Biochemist: What is the target, and where does the binder sit?

Structural biologist: It is a TetR family transcriptional regulator from Pseudomonadota. A nanobody is modelled against a helical surface that mixes acidic and hydrophobic side chains. All structures and outcomes here are computed, not measured.

Biochemist: The target's sequence is: MKTDPSNLIEVSLSLFRSKGYRRTSMADIGRASGLLKGSIYHHFPNKERLLIEVIQHVISLFEDGVFAEARRTELSEKVRLDRMVDAVESYYIQHRVCALVHLWPDALQESTEAREMIQTFFRDWRDLLASLLEPRYGPAEAERLATDALARIEGAVIWLQIVGEESALRQCSEQVRGLL

The starting nanobody, our first template, is: EVQLLESGGGLVQAGDSLRLSCAASGRTSIIGRMGWFRQAPGKEREFVAAILSLGDKTYYADSVKGRFTISRDNAKNTVYLQMNSLKPEDTAIYYCAAGKSFLGLRYNEPSSYDYWGQGTQVTVSS

Predicted starting complex, target first:
């Protein structure tokens, strides 16, 4: 592990997923990344700043790996929906936790900025999904279906995290793909 | 909250170039997008250009495509609008806007932006 700030953020995300935010110290991050604690504080002056950067990083991963495909307007709404759902399913099977939901209790207590970033992420995801459904269902029904779909996906990820079974997520993914 | 400060407007001649700047301050980590809109007298505010905070995705109105370039300096939380080959019809008050959404959905709609600058006048004489 190296001194690159992006490597520090990835190590921190991994530790937050496994130990939780509160149990992860800046010293823990130093040990996991191979850096002295003074070097970490040079990049991130406190744990709240690190939390914000970790959340920003997760959002950017979803933008690059999940949401960008849904905005390819040369593709049908069906194909864009399927690709978005496939990318989300693959991401959660790999990581076995929704980092933003996992961090929500800490964001709520630690940072108004972190809280607002997580809220915006889920509203944006709902709005994106609803935009794919809107030609078939109209705006009000599309929003309702998108909200229901995201609630189901996140519930299935909680099942995967706690029970270790992928079947709820795979079934939920199939149901969401079937909306179109 | 978020504050936006535009600069760089002025009076120029057709064919000239001008560069607008918009510096964001305050709670800037919640900004997911920034953009430029313009309003000529008696007309509705219209979209000019937008840039997402993540991934450098840019969008342009057809009327400015190829002449205007939007860019971002992430370290300074500042967005620029380079305006080349200016025409008299580009005359307007130019407004910087910022929104919380990190997606490109409705990037051209003023209602999808949460914060606005005071505007800077650009006048292009023939």
């Amino acid at each position: 592990m190296k001194t690159d700030p992006s490597n520090l953020i990835e190590v921190s995300l991994s530790l937050f997923r496994s130990k939780g935010y509160r149990r992860t110290s800046m010293a823990d991050i130093g040990r996991a990344s191979g850096l002295l604690k003074g070097s970490i504080y040079h990049h991130f002056p406190n744990k709240e700043r690190l939390l914000i950067e970790v959340i920003q990083h997760v959002i950017s991963l979803f933008e690059d790996g999940v949401f960008a495909e849904a905005r390819r307007t040369e593709l049908s709404e069906k194909v864009r929906l399927d690709r978005m759902v496939d990318a989300v399913e693959s991401y959660y099977i790999q990581h076995r936790v929704c980092a933003l939901v996992h961090l929500w209790p800490d964001a709520l207590q630690e940072s108004t900025e972190a809280r607002e970033m997580i809220q915006t992420f889920f509203r944006d995801w709902r709005d994106l999904l609803a935009s794919l459904l809107e030609p078939r269902y109209g705006p009000a029904e599309a929003e309702r279906l998108a909200t229901d779909a995201l609630a189901r996906i996140e519930g299935a990820v909680i099942w995967l995290q706690i029970v270790g079974e992928e079947s709820a997520l795979r079934q939920c993914s199939e149901q969401v793909r079937g909306l179109l | 909250e978020v504050q936006l400060l535009e600069s760089g407007g002025g009076l120029v001649q057709a064919g000239d170039s001008l560069r607008l700047s918009c510096a964001a301050s305050g709670r800037t980590s919640i900004i997911g997008r920034m953009g430029w809109f313009r309003q000529a007298p008696g007309k509705e505010r219209e979209f000019v250009a937008a840039i997402l905070s993540l991934g450098d995705k840019t969008y342009y109105a057809d009327s400015v495509k190829g002449r205007f370039t939007i860019s971002r300096d992430n370290a300074k939380n500042t967005v620029y609008l380079q305006m080349n080959s200016l025409k008299p019809e580009d005359t307007a008050i130019y407004y910087c806007a910022a929104g919380k959404s990190f997606l490109g959905l409705r990037y051209n709609e003023p209602s999808s932006y949460d914060y606005w600058g005071q505007g800077t006048q650009v006048t292009v004489s023939s």

Numbering is sequential along each chain, not by an antibody scheme. What does the binder mutation Leu54Val do in CDR2?

Structural biologist: Predicted affinity falls. Leucine rests against target Ile59 and Ser60, while the variant has no reliable placement. The shorter valine may not reach that helix.

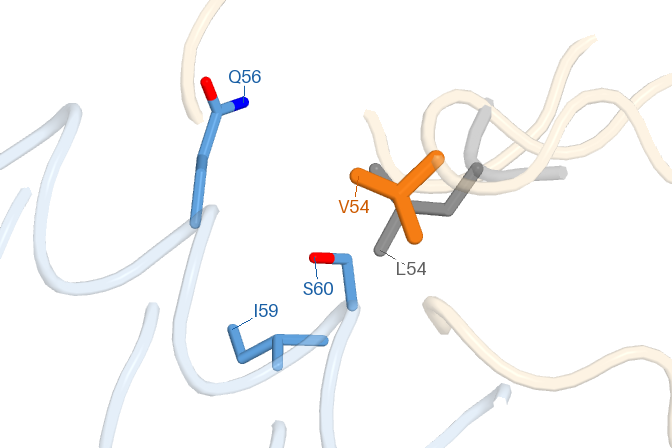
Leu54Val near target Ile59 and Ser60, with the old side chain gray, the new orange and target residues blue. Dashes in these pictures mark polar contacts in a single prediction; only those that persist from model to model count as bonds in the text.

Biochemist: And Leu105Trp, in CDR3?

Structural biologist: Predicted affinity is about unchanged, so the template stays. Tryptophan keeps leucine's contacts with target Leu128 and Ser131 and trades Asp127 for Arg71. Binder Phe102 loses its backbone hydrogen bond to target Asp124, perhaps offsetting any gain.

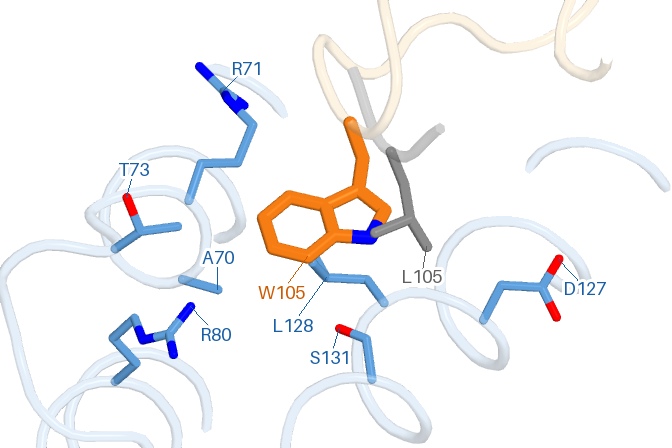
Leu105Trp beside target Arg71, Asp127, Leu128 and Ser131.

Biochemist: What about Phe102Ile/Leu105Trp/Pro110Glu, all in CDR3?

Structural biologist: This step is computed to be very unfavorable, with no convincing binding mode. Phe102 lies against target Ile59 and Leu105 against Leu128, while Pro110 has no steady partner. The contacts don't explain the loss.

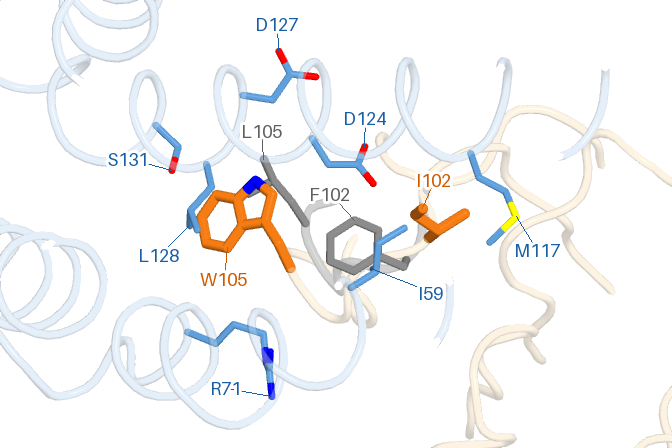
Phe102Ile/Leu105Trp near target Ile59, Asp124 and Leu128.

Biochemist: And Ile30Phe/Phe102Ile/Leu105Trp?

Structural biologist: Predicted affinity rises, and this becomes the template. In CDR1, Phe30 keeps target Glu113 and adds Met117. Ile102 reaches target Thr120 and Phe121 besides Ile59, and Trp105 meets Arg71. The nanobody shifts: its Leu103 and Gly104 gain backbone hydrogen bonds to target Asp124 and Glu63, respectively, while Leu103 leaves target Leu128 and binder Ser29 loses its bond to Glu113. Broader hydrophobic packing plausibly helps, but no mutation can be credited alone.

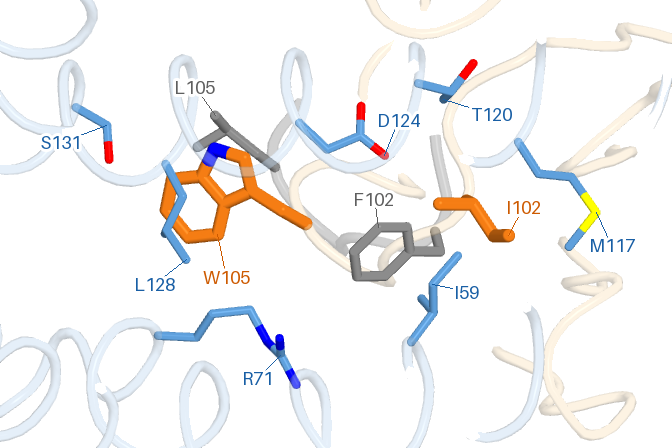
Phe102Ile/Leu105Trp among target Ile59, Arg71, Thr120 and Leu128.

Biochemist: How does Leu54Gln/Leu103Arg/Gly104Arg fare?

Structural biologist: Predicted affinity falls sharply, and the placement becomes uncertain. Leu54 covers target Ile59, and Leu103 covers Phe67. Polar replacements probably suit these oily spots poorly, despite nearby acids, and arginine may crowd the space where Gly104 bonds to target Glu63.

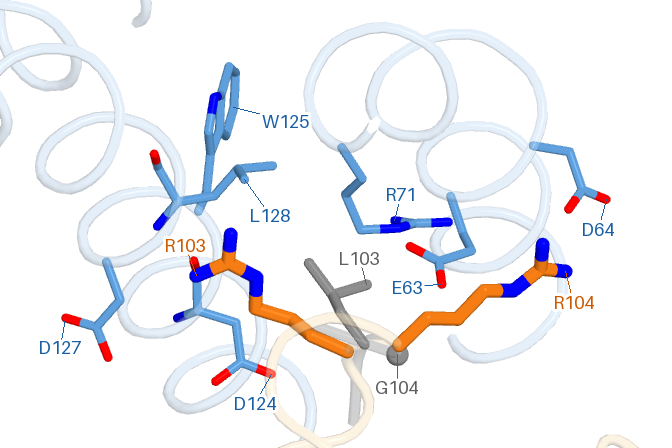
Leu103Arg/Gly104Arg laid onto the template's pose, near target Glu63 and Asp124.

Biochemist: What of Ser29Tyr/Lys100Tyr/Leu103Lys?

Structural biologist: It is computed to be strongly unfavorable, leaving no dependable pose. Ser29 and Lys100 only graze the target, whereas Leu103 sits against its Glu63, Phe67 and Asp124. Burying lysine's charge there may be costly, though the bulky tyrosines could contribute.

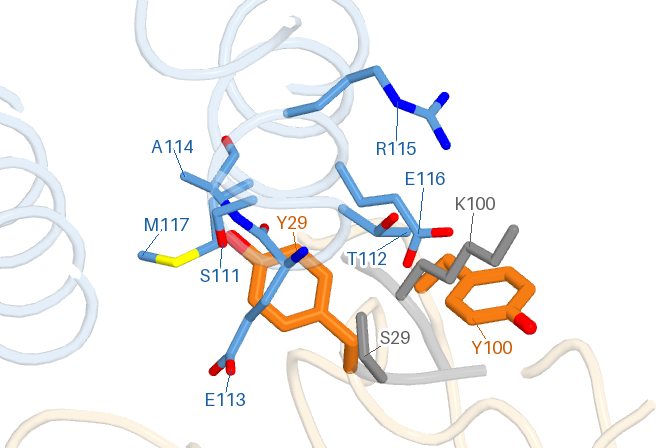
Ser29Tyr/Lys100Tyr overlaid on the template's pose, near target Thr112, Glu113 and Glu116.

Biochemist: And Gly104Val?

Structural biologist: Predicted affinity rises, and valine is carried forward. The backbone bond to target Glu63 survives, and the new side chain nestles against Glu63 and Arg71, apparently filling space that glycine leaves empty.

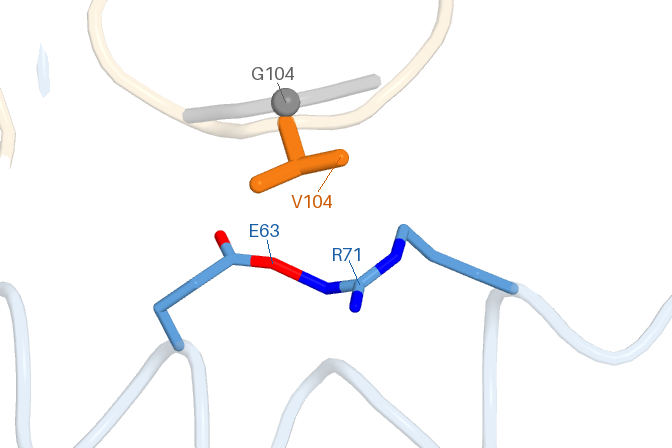
Gly104Val beside target Glu63 and Arg71.

Biochemist: What does Phe30Asp/Lys100Leu/Ser101Tyr do?

Structural biologist: Predicted affinity falls steeply, with no clear docking. Aspartate puts negative charge where Phe30 now touches target Glu116 and Met117, and tyrosine may be too large to preserve Ser101's hydrogen bond to target Asp124. Lys100 merely brushes target Thr120.

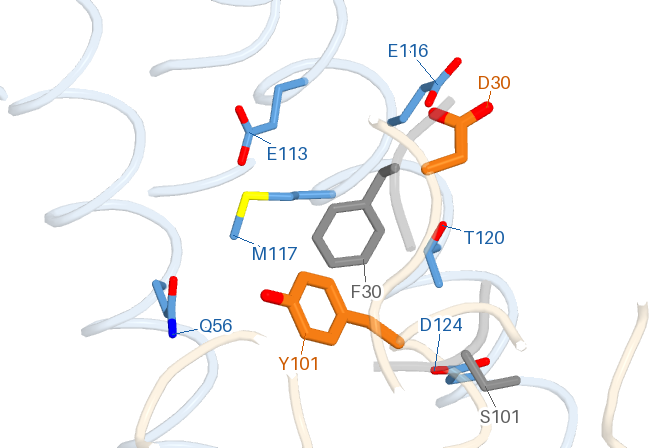
Phe30Asp/Ser101Tyr placed on the template's pose, near target Glu116, Met117 and Asp124.

Biochemist: And Phe30Leu/Ser53Ala/Val104Asp?

Structural biologist: The combination is computed to be highly unfavorable, and its pose is unreliable. Aspartate may be repelled by target Glu63, which Val104 touches. Losing the ring against target Met117 could also matter. Ser53, in CDR2, makes a backbone bond to target Gln56, so alanine's role is unclear.

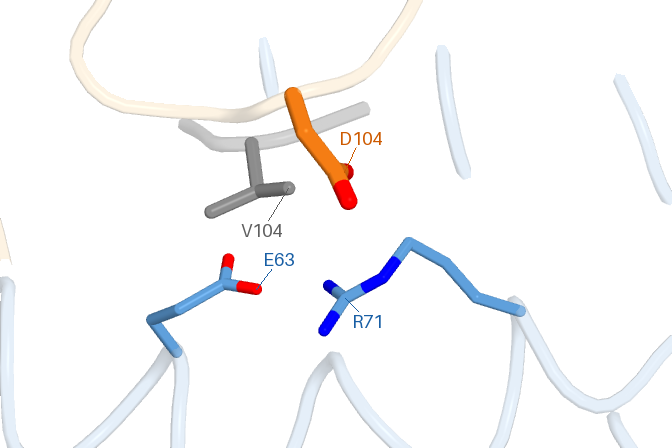
Val104Asp near target Glu63 and Arg71.

Biochemist: How about Phe30Lys/Leu103Lys/Val104Phe?

Structural biologist: Predicted affinity falls a long way, without a trustworthy placement. Lysines replace hydrophobic side chains lying on target Met117, Phe67 and Phe121, probably a poor exchange, and phenylalanine may be too bulky beside target Glu63 and Arg71.

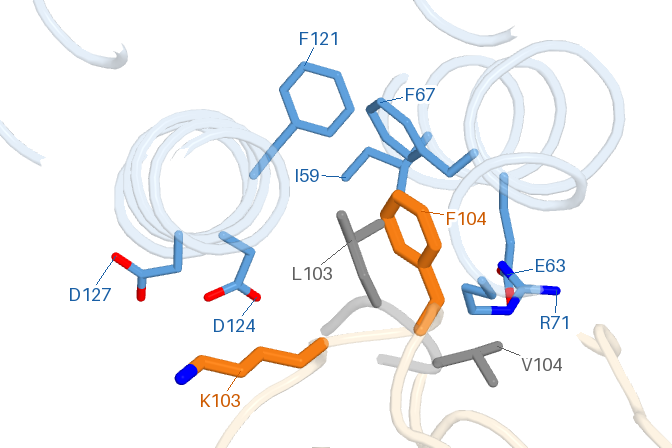
Leu103Lys/Val104Phe among target Glu63, Phe67, Arg71 and Phe121.

Biochemist: And Val104Ala?

Structural biologist: Predicted affinity holds roughly steady, and the template keeps valine. Alanine loses the packing against target Glu63 but retains the backbone bond and the Arg71 contact, suggesting that a methyl group supplies most of the advantage over glycine.

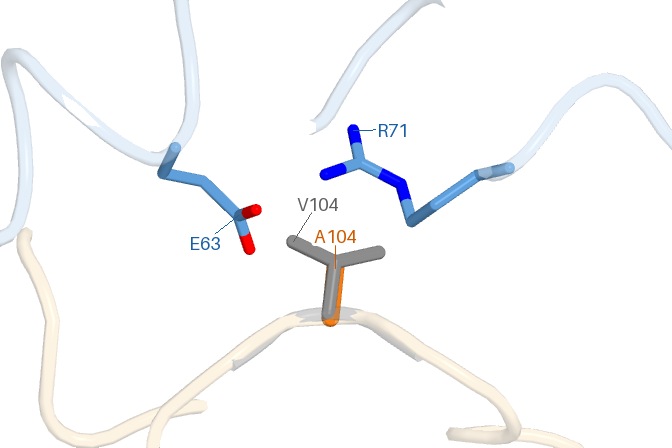
Val104Ala beside target Glu63 and Arg71.

Biochemist: What happens with Lys57Arg, in CDR2?

Structural biologist: It is computed to be favorable and joins the template. Arginine keeps lysine's salt bridge to target Asp64 and adds a hydrogen bond to Ser60, probably because its broad guanidinium group can span neighboring turns of the helix.

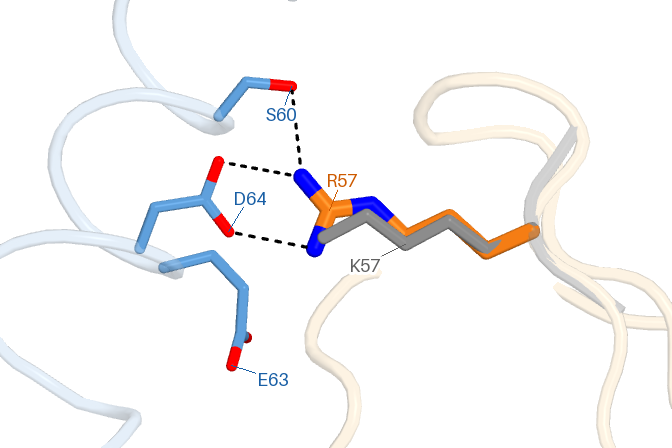
Lys57Arg near target Ser60 and Asp64.

Biochemist: And Phe30Tyr/Arg57Lys/Trp105Gln?

Structural biologist: Predicted affinity falls heavily, and no credible pose emerges. This undoes the arginine gain, adds a hydroxyl near target Met117, and removes the large ring covering target Arg71, Thr73, Leu128 and Ser131. Each may contribute.

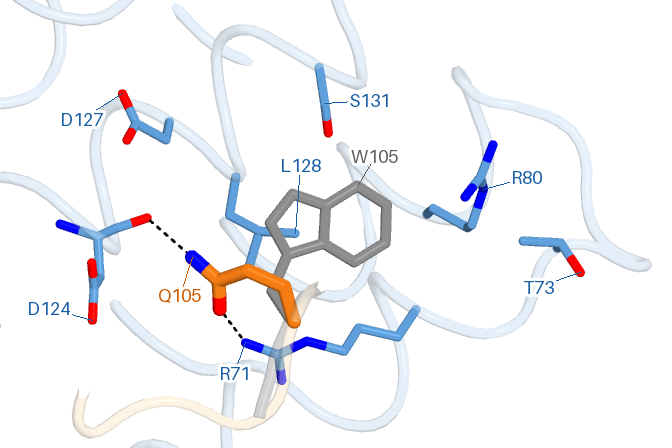
Trp105Gln among target Arg71, Thr73, Leu128 and Ser131.

Biochemist: What about Ser53Thr/Pro110Glu/Ser112Lys?

Structural biologist: Predicted affinity rises, and all three enter the template. In CDR3, Ser112 has no steady partner, but Lys112 forms salt bridges with target Asp124 and Asp127, and binder Arg106 regains its starting bridge to Asp127. Thr53 loses serine's backbone bond to target Gln56, and Glu110, like proline, makes no lasting contact. Charge pairing is the likeliest explanation, though this step doesn't isolate it.

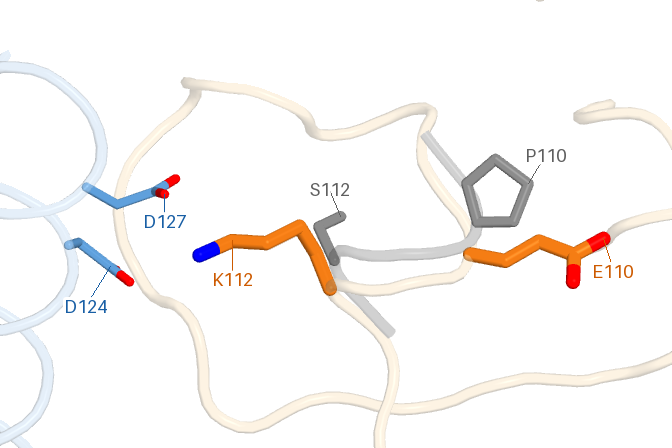
Pro110Glu/Ser112Lys with target Asp124 and Asp127.

Biochemist: And Leu103Ala?

Structural biologist: That mutation alone is computed to be very unfavorable, leaving the pose in doubt. Leucine fits against target Phe67 and Phe121 while its backbone bonds to Asp124. Alanine is presumably too short to reach those rings, so size seems to matter alongside hydrophobicity.

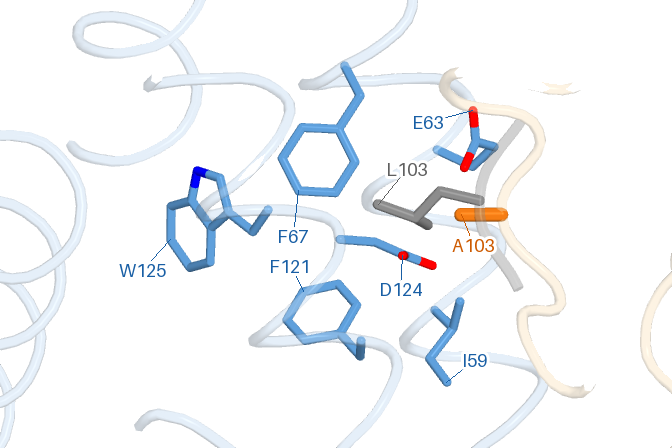
Leu103Ala among target Phe67, Phe121 and Asp124.

Biochemist: Which design comes out best?

Structural biologist: The one carrying Ile30Phe/Ser53Thr/Lys57Arg/Phe102Ile/Gly104Val/Leu105Trp/Pro110Glu/Ser112Lys. Its predicted affinity is far above the start's, and its interface is confidently modelled.

Its sequence is: EVQLLESGGGLVQAGDSLRLSCAASGRTSFIGRMGWFRQAPGKEREFVAAILTLGDRTYYADSVKGRFTISRDNAKNTVYLQMNSLKPEDTAIYYCAAGKSILVWRYNEESKYDYWGQGTQVTVSS

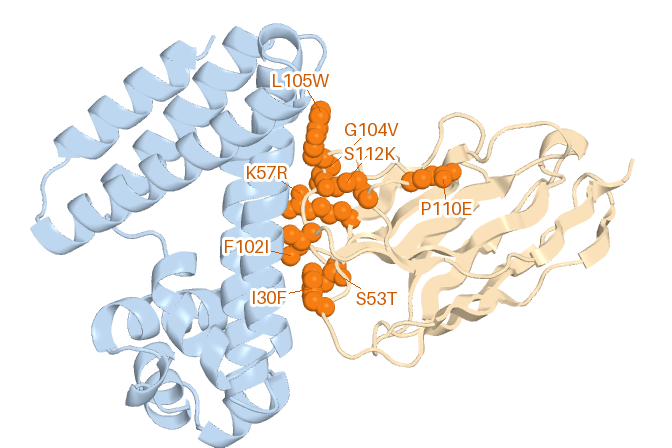
The whole complex, target pale blue and binder pale orange, with side chains that differ from the start as orange spheres.

Biochemist: So what does this target want from a binder?

Structural biologist: The predictions favor a hydrophobic CDR3 stretch: Ile102 on target Ile59, Leu103 on Phe67 and Phe121, valine or alanine at 104 beside Arg71, and Trp105 over Leu128, though tryptophan alone brings no clear gain. Binder Ser101 and the backbone at 102 and 103 hydrogen bond to target Asp124. On the flanks, binder Phe30 and Leu54 cover target Met117 and Ile59, while positive side chains at binder 57, 106 and 112 pair with the target's aspartates.

The predictions argue against shortening binder Leu54 or Leu103. Less certainly, because those mutations come in groups, they also disfavor charge at binder 30, 103 or 104 and bulk at 101.